Interviewer: The target is an OmpR/PhoB-type domain-containing protein from Enterobacterales.

Target sequence: MLNEDKIETLLAIETLHYEEIFSVNCALNQMVIPARSMTLMLSESQKRLLLCLVHKIACKRDIIKVVWKDTHQRIRDNNYHQLVFQIRALFQRHGLPDNLIITVPYFGLRMNEPLFREWVQQDVNALPEDSPVGIDAQGENPQEEKKKKLIPQLLAMTRGLF

Starting minibinder sequence: PDYDNLNFSEQFDLKKELIKSVLVRQGEIPEKDEDITEKQMDDVENVADDLMMELPKKGISPNAYLAAAFAAQ

Structure prediction before any mutation:
């Protein structure tokens, strides 16, 4: 399925295009969103993650193979989760929704294309603060519902300490 | 643990330990680590990811959160 030749071909891409939503200049690691007049600077790992997701390389194991190709160090699951956190945080600090990359339980990740399209179409001059995004969560997945209930419990564990 | 200087990996490991302890108490996963399935561990990791994103939204330092949460255990 995913082999070294396919990985080398993917990593040789000079310009990544994701529909009409964004492009990535892969030599400069710049993600450009023309409709919003935005440019985001990506790390090499973040650029490679976007290469994966746009090309439907979406399972956790395959993503790790592409992103850390030819690395000398052993890659742990924590490196993958750090990457996911970092790209979501990058999006959030530039005013993008932090759920543009969706976790698919037991599998990996996917792009939230409908949310991307909706977000780029908003009137920049009339943008409210982080309005509740009408997120197409793509799945009232029962597992996702359980996780949502657990977060409030985890936050409540520090009751009265903050 | 020295909560003042945790790197991401250390923070993530501690979040997983916290989440595991909650799920064990709720009867959702087994207590022994060798009995926890890959599917269950994936759930723990995904909840840890969500927690990492939620703390900054609420202005909560990850390190301060962990110190307080383990103290409340």
């Amino acid at each position: 399925m995913l082999n070294e030749d396919k990985i080398e071909t993917l990593l040789a891409i000079e310009t990544l295009h994701y529909e009409e939503i964004f492009s990535v200049n892969c030599a400069l690691n710049q993600m450009v969103i023309p409709a919003r007049s935005m440019t985001l600077m990506l790390s090499e790992s973040q650029k490679r993650l976007l290469l994966c997701l746009v090309h439907k390389i979406a399972c956790k194991r395959d993503i790790i193979k592409v992103v850390w190709k030819d690395t000398h160090q052993r890659i742990r699951d924590n490196n993958y989760h750090q990457l996911v956190f970092q790209i979501r945080a990058l999006f959030q600090r530039h005013g993008l929704p932090d759920n543009l990359i969706i976790t698919v339980p037991y599998f990996g990740l996917r792009m939230n294309e409908p949310l991307f399209r909706e977000w780029v179409q908003q009137d920049v001059n009339a943008l409210p603060e982080d309005s509740p995004v009408g997120i197409d969560a793509q799945g009232e997945n029962p597992q996702e519902e359980k996780k949502k209930k657990l977060i409030p419990q985890l936050l409540a564990m520090t009751r009265g300490l903050f | 643990p020295d909560y003042d200087n945790l790197n991401f990996s250390e923070q993530f490991d501690l979040k997983k330990e916290l989440i595991k302890s909650v799920l064990v108490r709720q009867g959702e996963i087994p207590e022994k680590d060798e009995d926890i399935t890959e599917k269950q561990m994936d759930d723990v990791e995904n909840v840890a990811d969500d927690l990492m994103m939620e703390l900054p939204k609420k202005g909560i330092s990850p390190n301060a959160y962990l110190a307080a949460a383990f103290a409340a255990q």

Designer: All structures and binding effects here are model predictions, not experimental measurements.

Interviewer: How does the first candidate fare, with N46L in the binder's helix 2?

Designer: It ranks worse than the start, which remains the running best. Asparagine only grazes target T103, P105 and K147, whereas leucine packs against them. However, binder D43 loses its hydrogen bond to target Y106, and the extra packing may not repay placing a greasy group in partly polar surroundings.

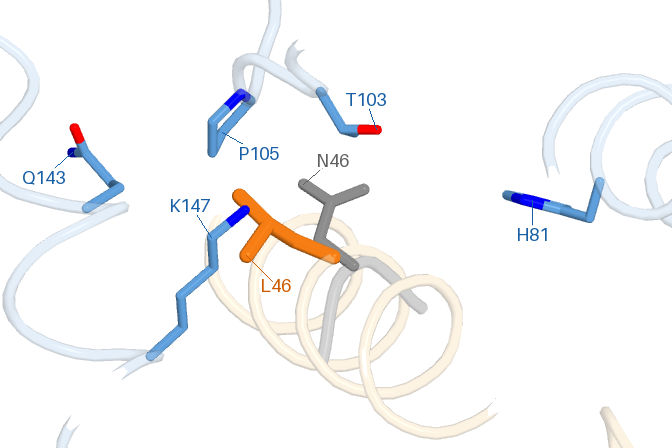
N46L is shown near target T103, P105 and K147, with the old side chain gray, the new one orange and target residues blue. Only one of the repeated predictions is pictured each time, with dashes for its possible hydrogen bonds; the text goes by what most predictions agree on, which may be fewer bonds.

Interviewer: What about V22T, in helix 1?

Designer: Predicted affinity is higher, making this the running best. Valine rests against target M157, while the similarly shaped but more polar threonine meets target L154. Binder L55 also gains contact with target L155. A subtle repacking may help, though the contacts give no clear cause.

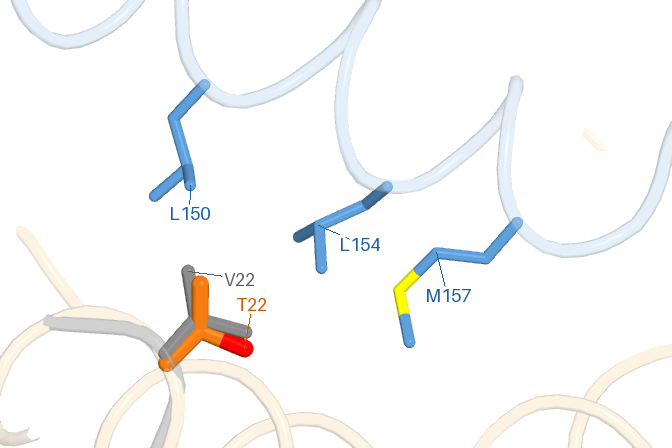
V22T is shown with target L150, L154 and M157.

Interviewer: With T22 in place, what does E54Y do in helix 2?

Designer: It ranks far worse and is dropped. Glutamate lies near the like-charged target D98. Tyrosine removes that repulsion and contacts target R88 and T158, but the binder shifts, and its L18 and I19 come away from target L154. The ring probably cannot fit without disturbing the wider interface.

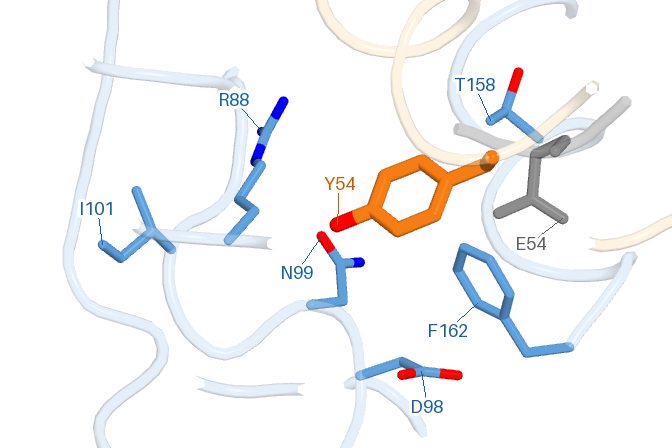
E54Y is shown with target R88, D98 and T158.

Interviewer: And P56Y, in the same helix?

Designer: This candidate outperforms the running best in silico and replaces it, now carrying V22T+P56Y. Proline makes no lasting target contact, whereas tyrosine lies against target F85, A89 and Q92. The ring plausibly covers unused surface, and removing proline may also steady the helix.

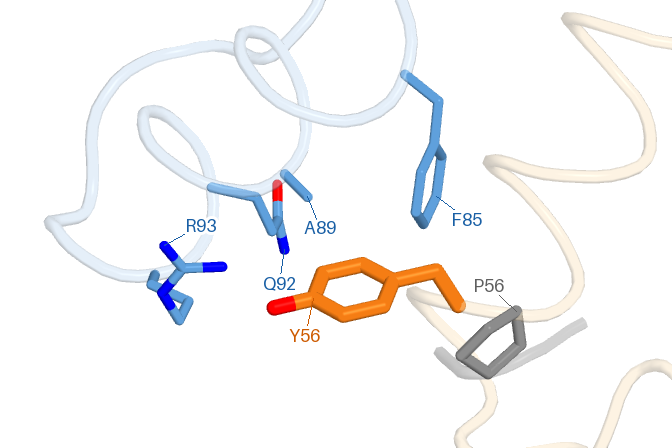
P56Y is shown with target F85, A89, Q92 and R93.

Interviewer: How does I19M in helix 1 compare?

Designer: Predicted affinity is lower, so I19 stays. Both side chains touch target L154, and the contacts offer little explanation. Branched isoleucine may fit this hydrophobic spot more snugly than flexible methionine.

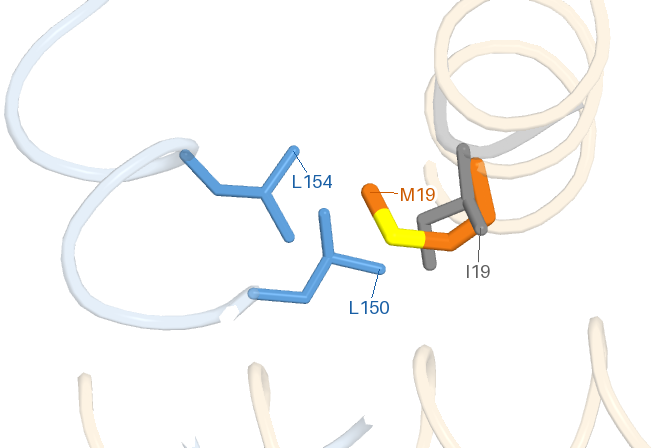
I19M is shown with target L150 and L154.

Interviewer: What happens with L23M, a turn further along?

Designer: It is predicted to be tolerated, without advancing the running best. Methionine takes over leucine's contact with target L150, suggesting that either hydrophobic shape serves here.

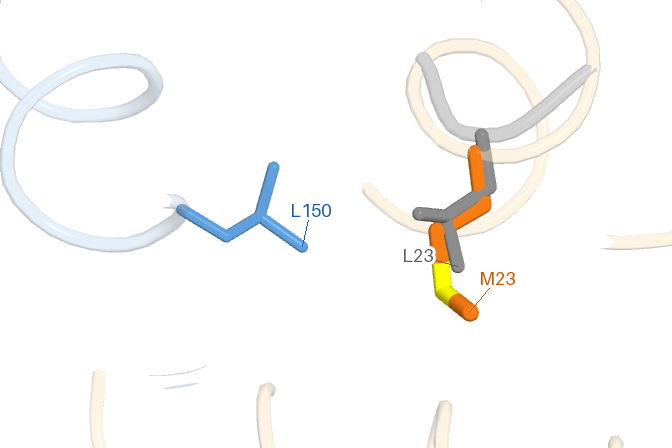
L23M is shown with target L150.

Interviewer: What comes of D49E in helix 2?

Designer: The ranking is about the same, and D49 is retained. Aspartate packs against target H81 and hydrogen bonds to it. The longer glutamate keeps the bond, trades that packing for target V84, and forms a salt bridge with target R88. An added salt bridge need not bring a net gain, perhaps because charged groups give up water to pair.

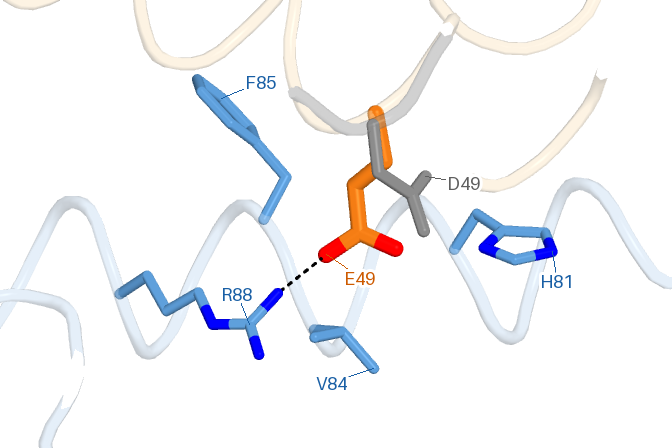
D49E is shown with target H81, V84 and R88.

Interviewer: And the charge reversal K57D, also in helix 2?

Designer: That is predicted to be severely damaging, so K57 stays. Lysine lies along target Q92 and forms a salt bridge with target D98. Aspartate hydrogen bonds to Q92 but sets a negative charge beside D98. Turning attraction into repulsion is the likely cost.

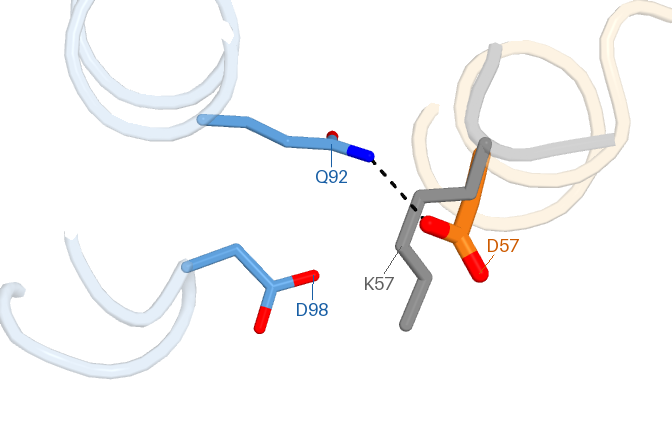
K57D is shown with target Q92 and D98.

Interviewer: Back at binder position 56, how does Y56F do?

Designer: It ranks about level, and the running best keeps tyrosine. Phenylalanine preserves the packing against target F85, A89 and Q92 and also reaches R93. The hydroxyl therefore looks dispensable, with the ring probably supplying the useful contact.

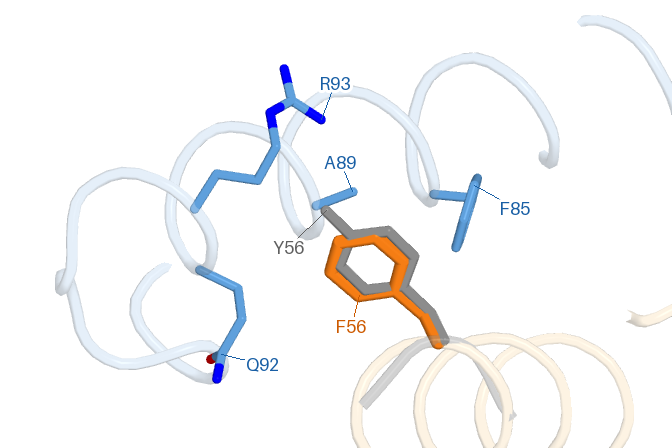
Y56F is shown with target F85, A89, Q92 and R93.

Interviewer: What does E45R do in helix 2?

Designer: Predicted affinity is essentially unchanged, so E45 remains. Glutamate pairs with target K60, sits near the like-charged target D77 and hydrogen bonds to target H81. Arginine pairs with D77, faces the like-charged K60 and packs against H81. Either charge meets both attraction and repulsion, which may explain the tie.

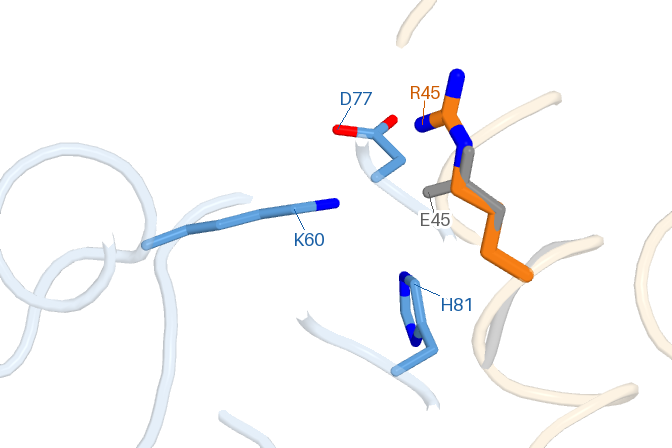
E45R is shown with target K60, D77 and H81.

Interviewer: How about K16Y in helix 1?

Designer: It underperforms badly in silico and is discarded. Lysine just brushes target N78, and tyrosine finds no stable partner. Further away, binder D42 and D43 lose their packing against target Y106, and D43 its hydrogen bond too. The damage may be indirect, since the local contacts do not account for it.

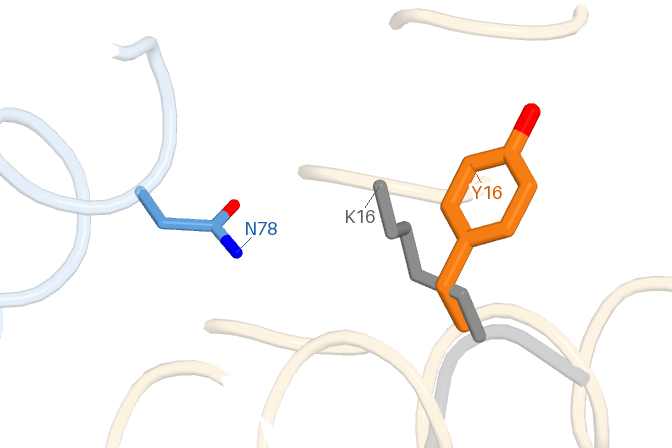
K16Y is shown with target N78.

Interviewer: Returning to binder position 46, what about N46D?

Designer: This substitution is predicted to be tolerated, leaving the running best as it is. Asparagine touches target T103 at this stage, while aspartate forms a salt bridge with target K147. That may offset binder D43 losing its hold on target Y106. Taken with the leucine result, this suggests a small polar residue suits the site.

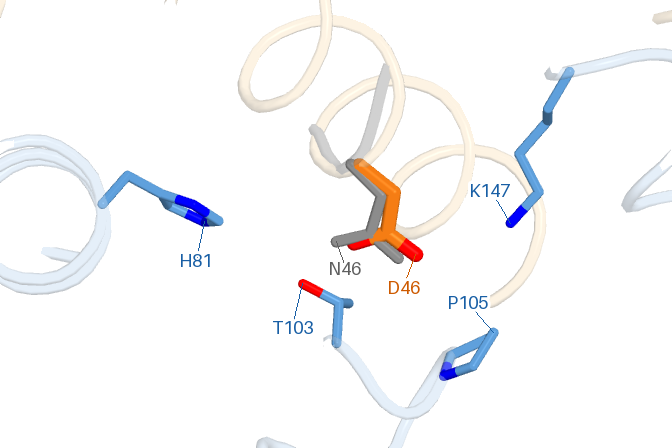
N46D is shown with target T103, P105 and K147.

Interviewer: What is the result for A68V, in helix 3?

Designer: It ranks much the same, so alanine stays. Valine keeps alanine's contacts with target T158 and F162 and adds L161, while binder Q73 loses touch with target M157. There seems to be room for a little more hydrophobic bulk, but no reward for it.

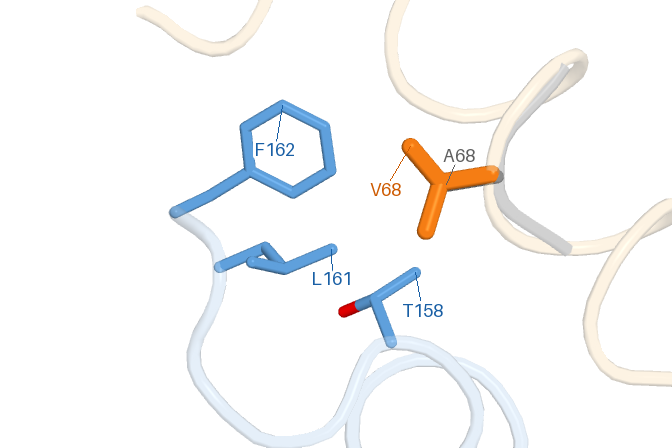
A68V is shown with target T158, L161 and F162.

Interviewer: How does D42N fare in helix 2?

Designer: It ranks worse and is not kept. Aspartate packs against target Y106 and hydrogen bonds to its backbone. Asparagine preserves the bond but not the packing, and neighbouring binder D43 also lets go of Y106. The charged carboxylate may anchor this region better than a neutral amide.

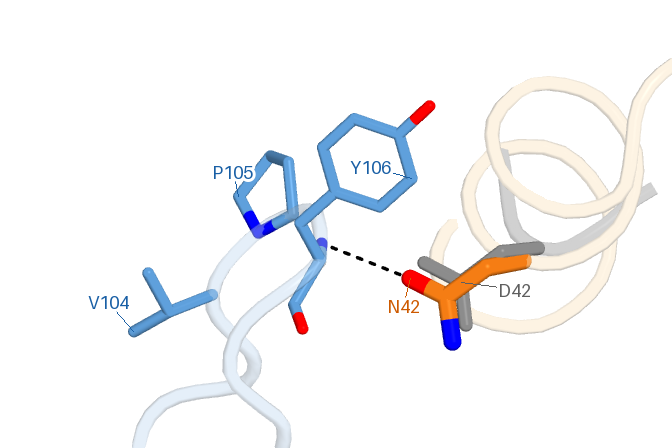
D42N is shown with target V104, P105 and Y106.

Interviewer: And F8Y, in helix 1?

Designer: Predicted affinity holds about steady, and F8 is retained. Both rings lie against target H81, Q82 and F85. The added hydroxyl appears to be accommodated without contributing much.

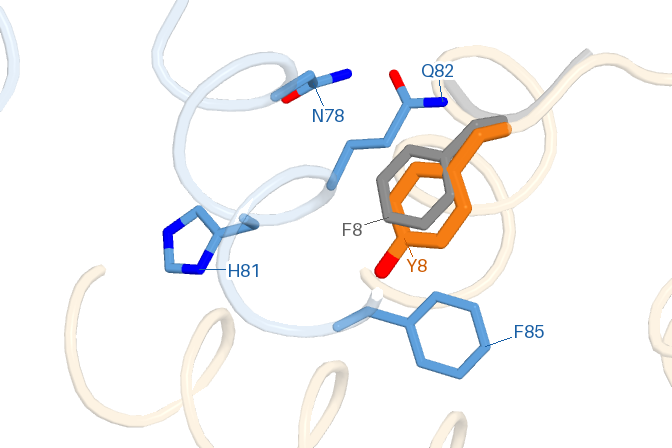
F8Y is shown with target H81, Q82 and F85.

Interviewer: What about E28D, in the loop after helix 1?

Designer: It performs comparably in silico, so the running best is unchanged. Either acid forms a salt bridge with target K146, suggesting that the exact side-chain length matters little in this loop.

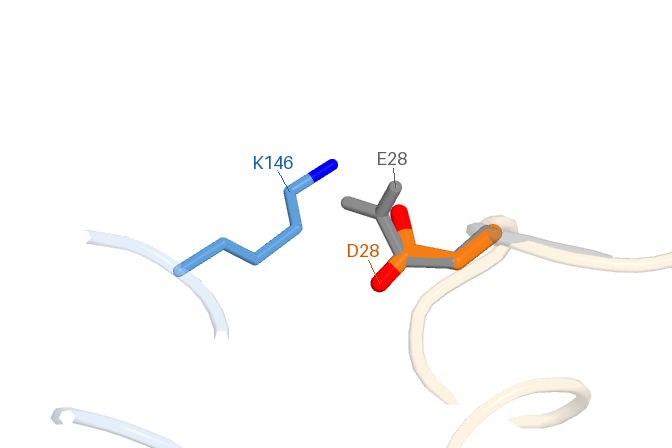
E28D is shown with target K146.

Interviewer: What does P30S do in that loop?

Designer: It is predicted to be neutral and is not carried forward. Neither proline nor serine contacts the target consistently, which fits a position outside the interface.

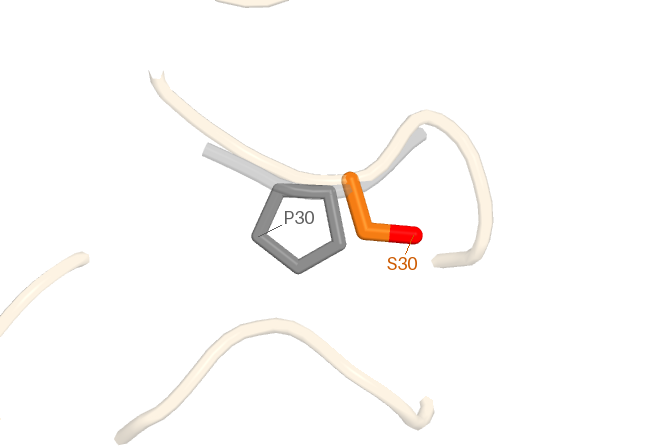
P30S is shown, with no target residue close enough to be drawn.

Interviewer: Back at binder position 42, how does D42A compare?

Designer: It underperforms in silico, so D42 stays. Alanine touches target P105 and Y106, but its methyl group cannot make aspartate's hydrogen bond to the Y106 backbone. Binder D43 again loses its Y106 contacts. Nonpolar packing seems a poor replacement for the carboxylate.

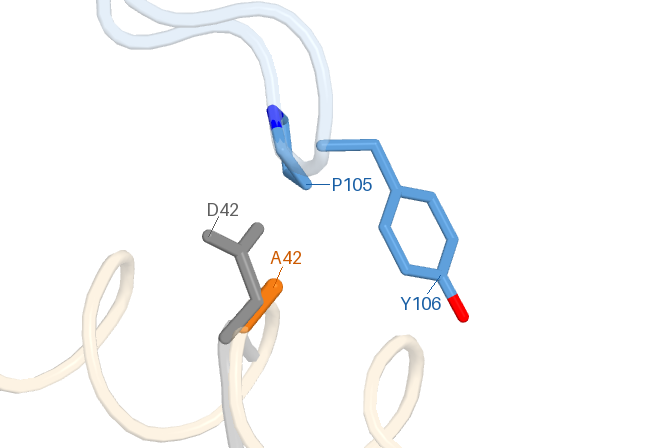
D42A is shown with target P105 and Y106.

Interviewer: And D42F?

Designer: Predicted affinity is far lower, and it is set aside. Phenylalanine spreads across target K60, Y106, F107 and G108, yet the backbone hydrogen bond disappears, as do binder D43's contacts with Y106. Asparagine, alanine and phenylalanine all fall short, suggesting a preference for a small acid, with bulk adding a further penalty.

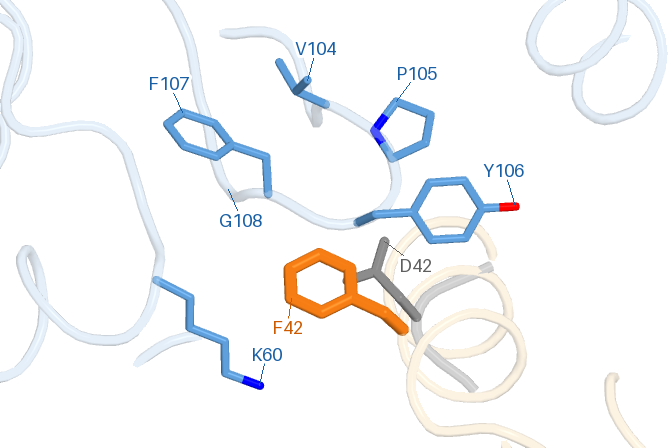
D42F is shown with target K60, Y106, F107 and G108.

Interviewer: Which design comes out best overall?

Designer: The one carrying V22T+P56Y, which ranks better than the start and has a confidently predicted interface.

Final sequence: PDYDNLNFSEQFDLKKELIKSTLVRQGEIPEKDEDITEKQMDDVENVADDLMMELYKKGISPNAYLAAAFAAQ

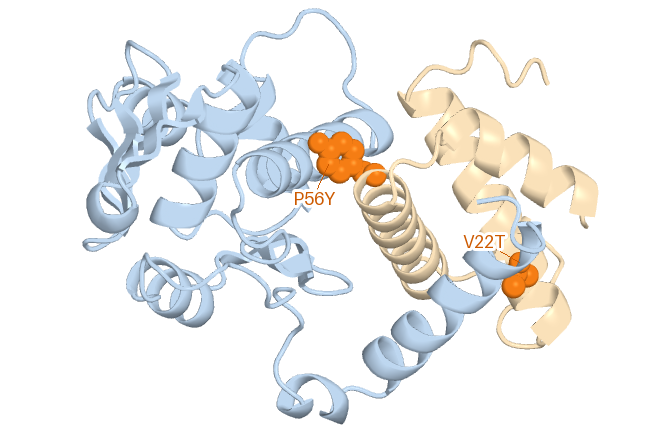
The final complex is shown with the target pale blue, the binder pale orange and the side chains changed by V22T+P56Y as orange spheres.

Interviewer: What does this target want from a binder?

Designer: The predictions favor aromatic and hydrophobic cover on two surfaces. Around target H81 and F85, binder F8, F12, M52, M53 and Y56 provide it, with either tyrosine or phenylalanine serving at 8 and 56. Along target L150 to F162, binder L18, I19, L23, V47, L51, Y65 and A68 supply the packing, although several of these were never varied. Isoleucine is preferred over methionine at 19. Threonine is preferred over valine at 22, even though it has no steady target contact in the final model.

Among the binder's polar positions, the predictions favor aspartate at 42 against the target Y106 backbone, lysine at 57 facing target D98, and a small polar residue at 46. Either acid works at 28 and 49, and either charge at 45.

They argue against an acid at binder position 57, leucine at 46, and the bulky rings tried at 16, 42 and 54. Extra contacts appear to help only when the existing fit and key polar pairings survive.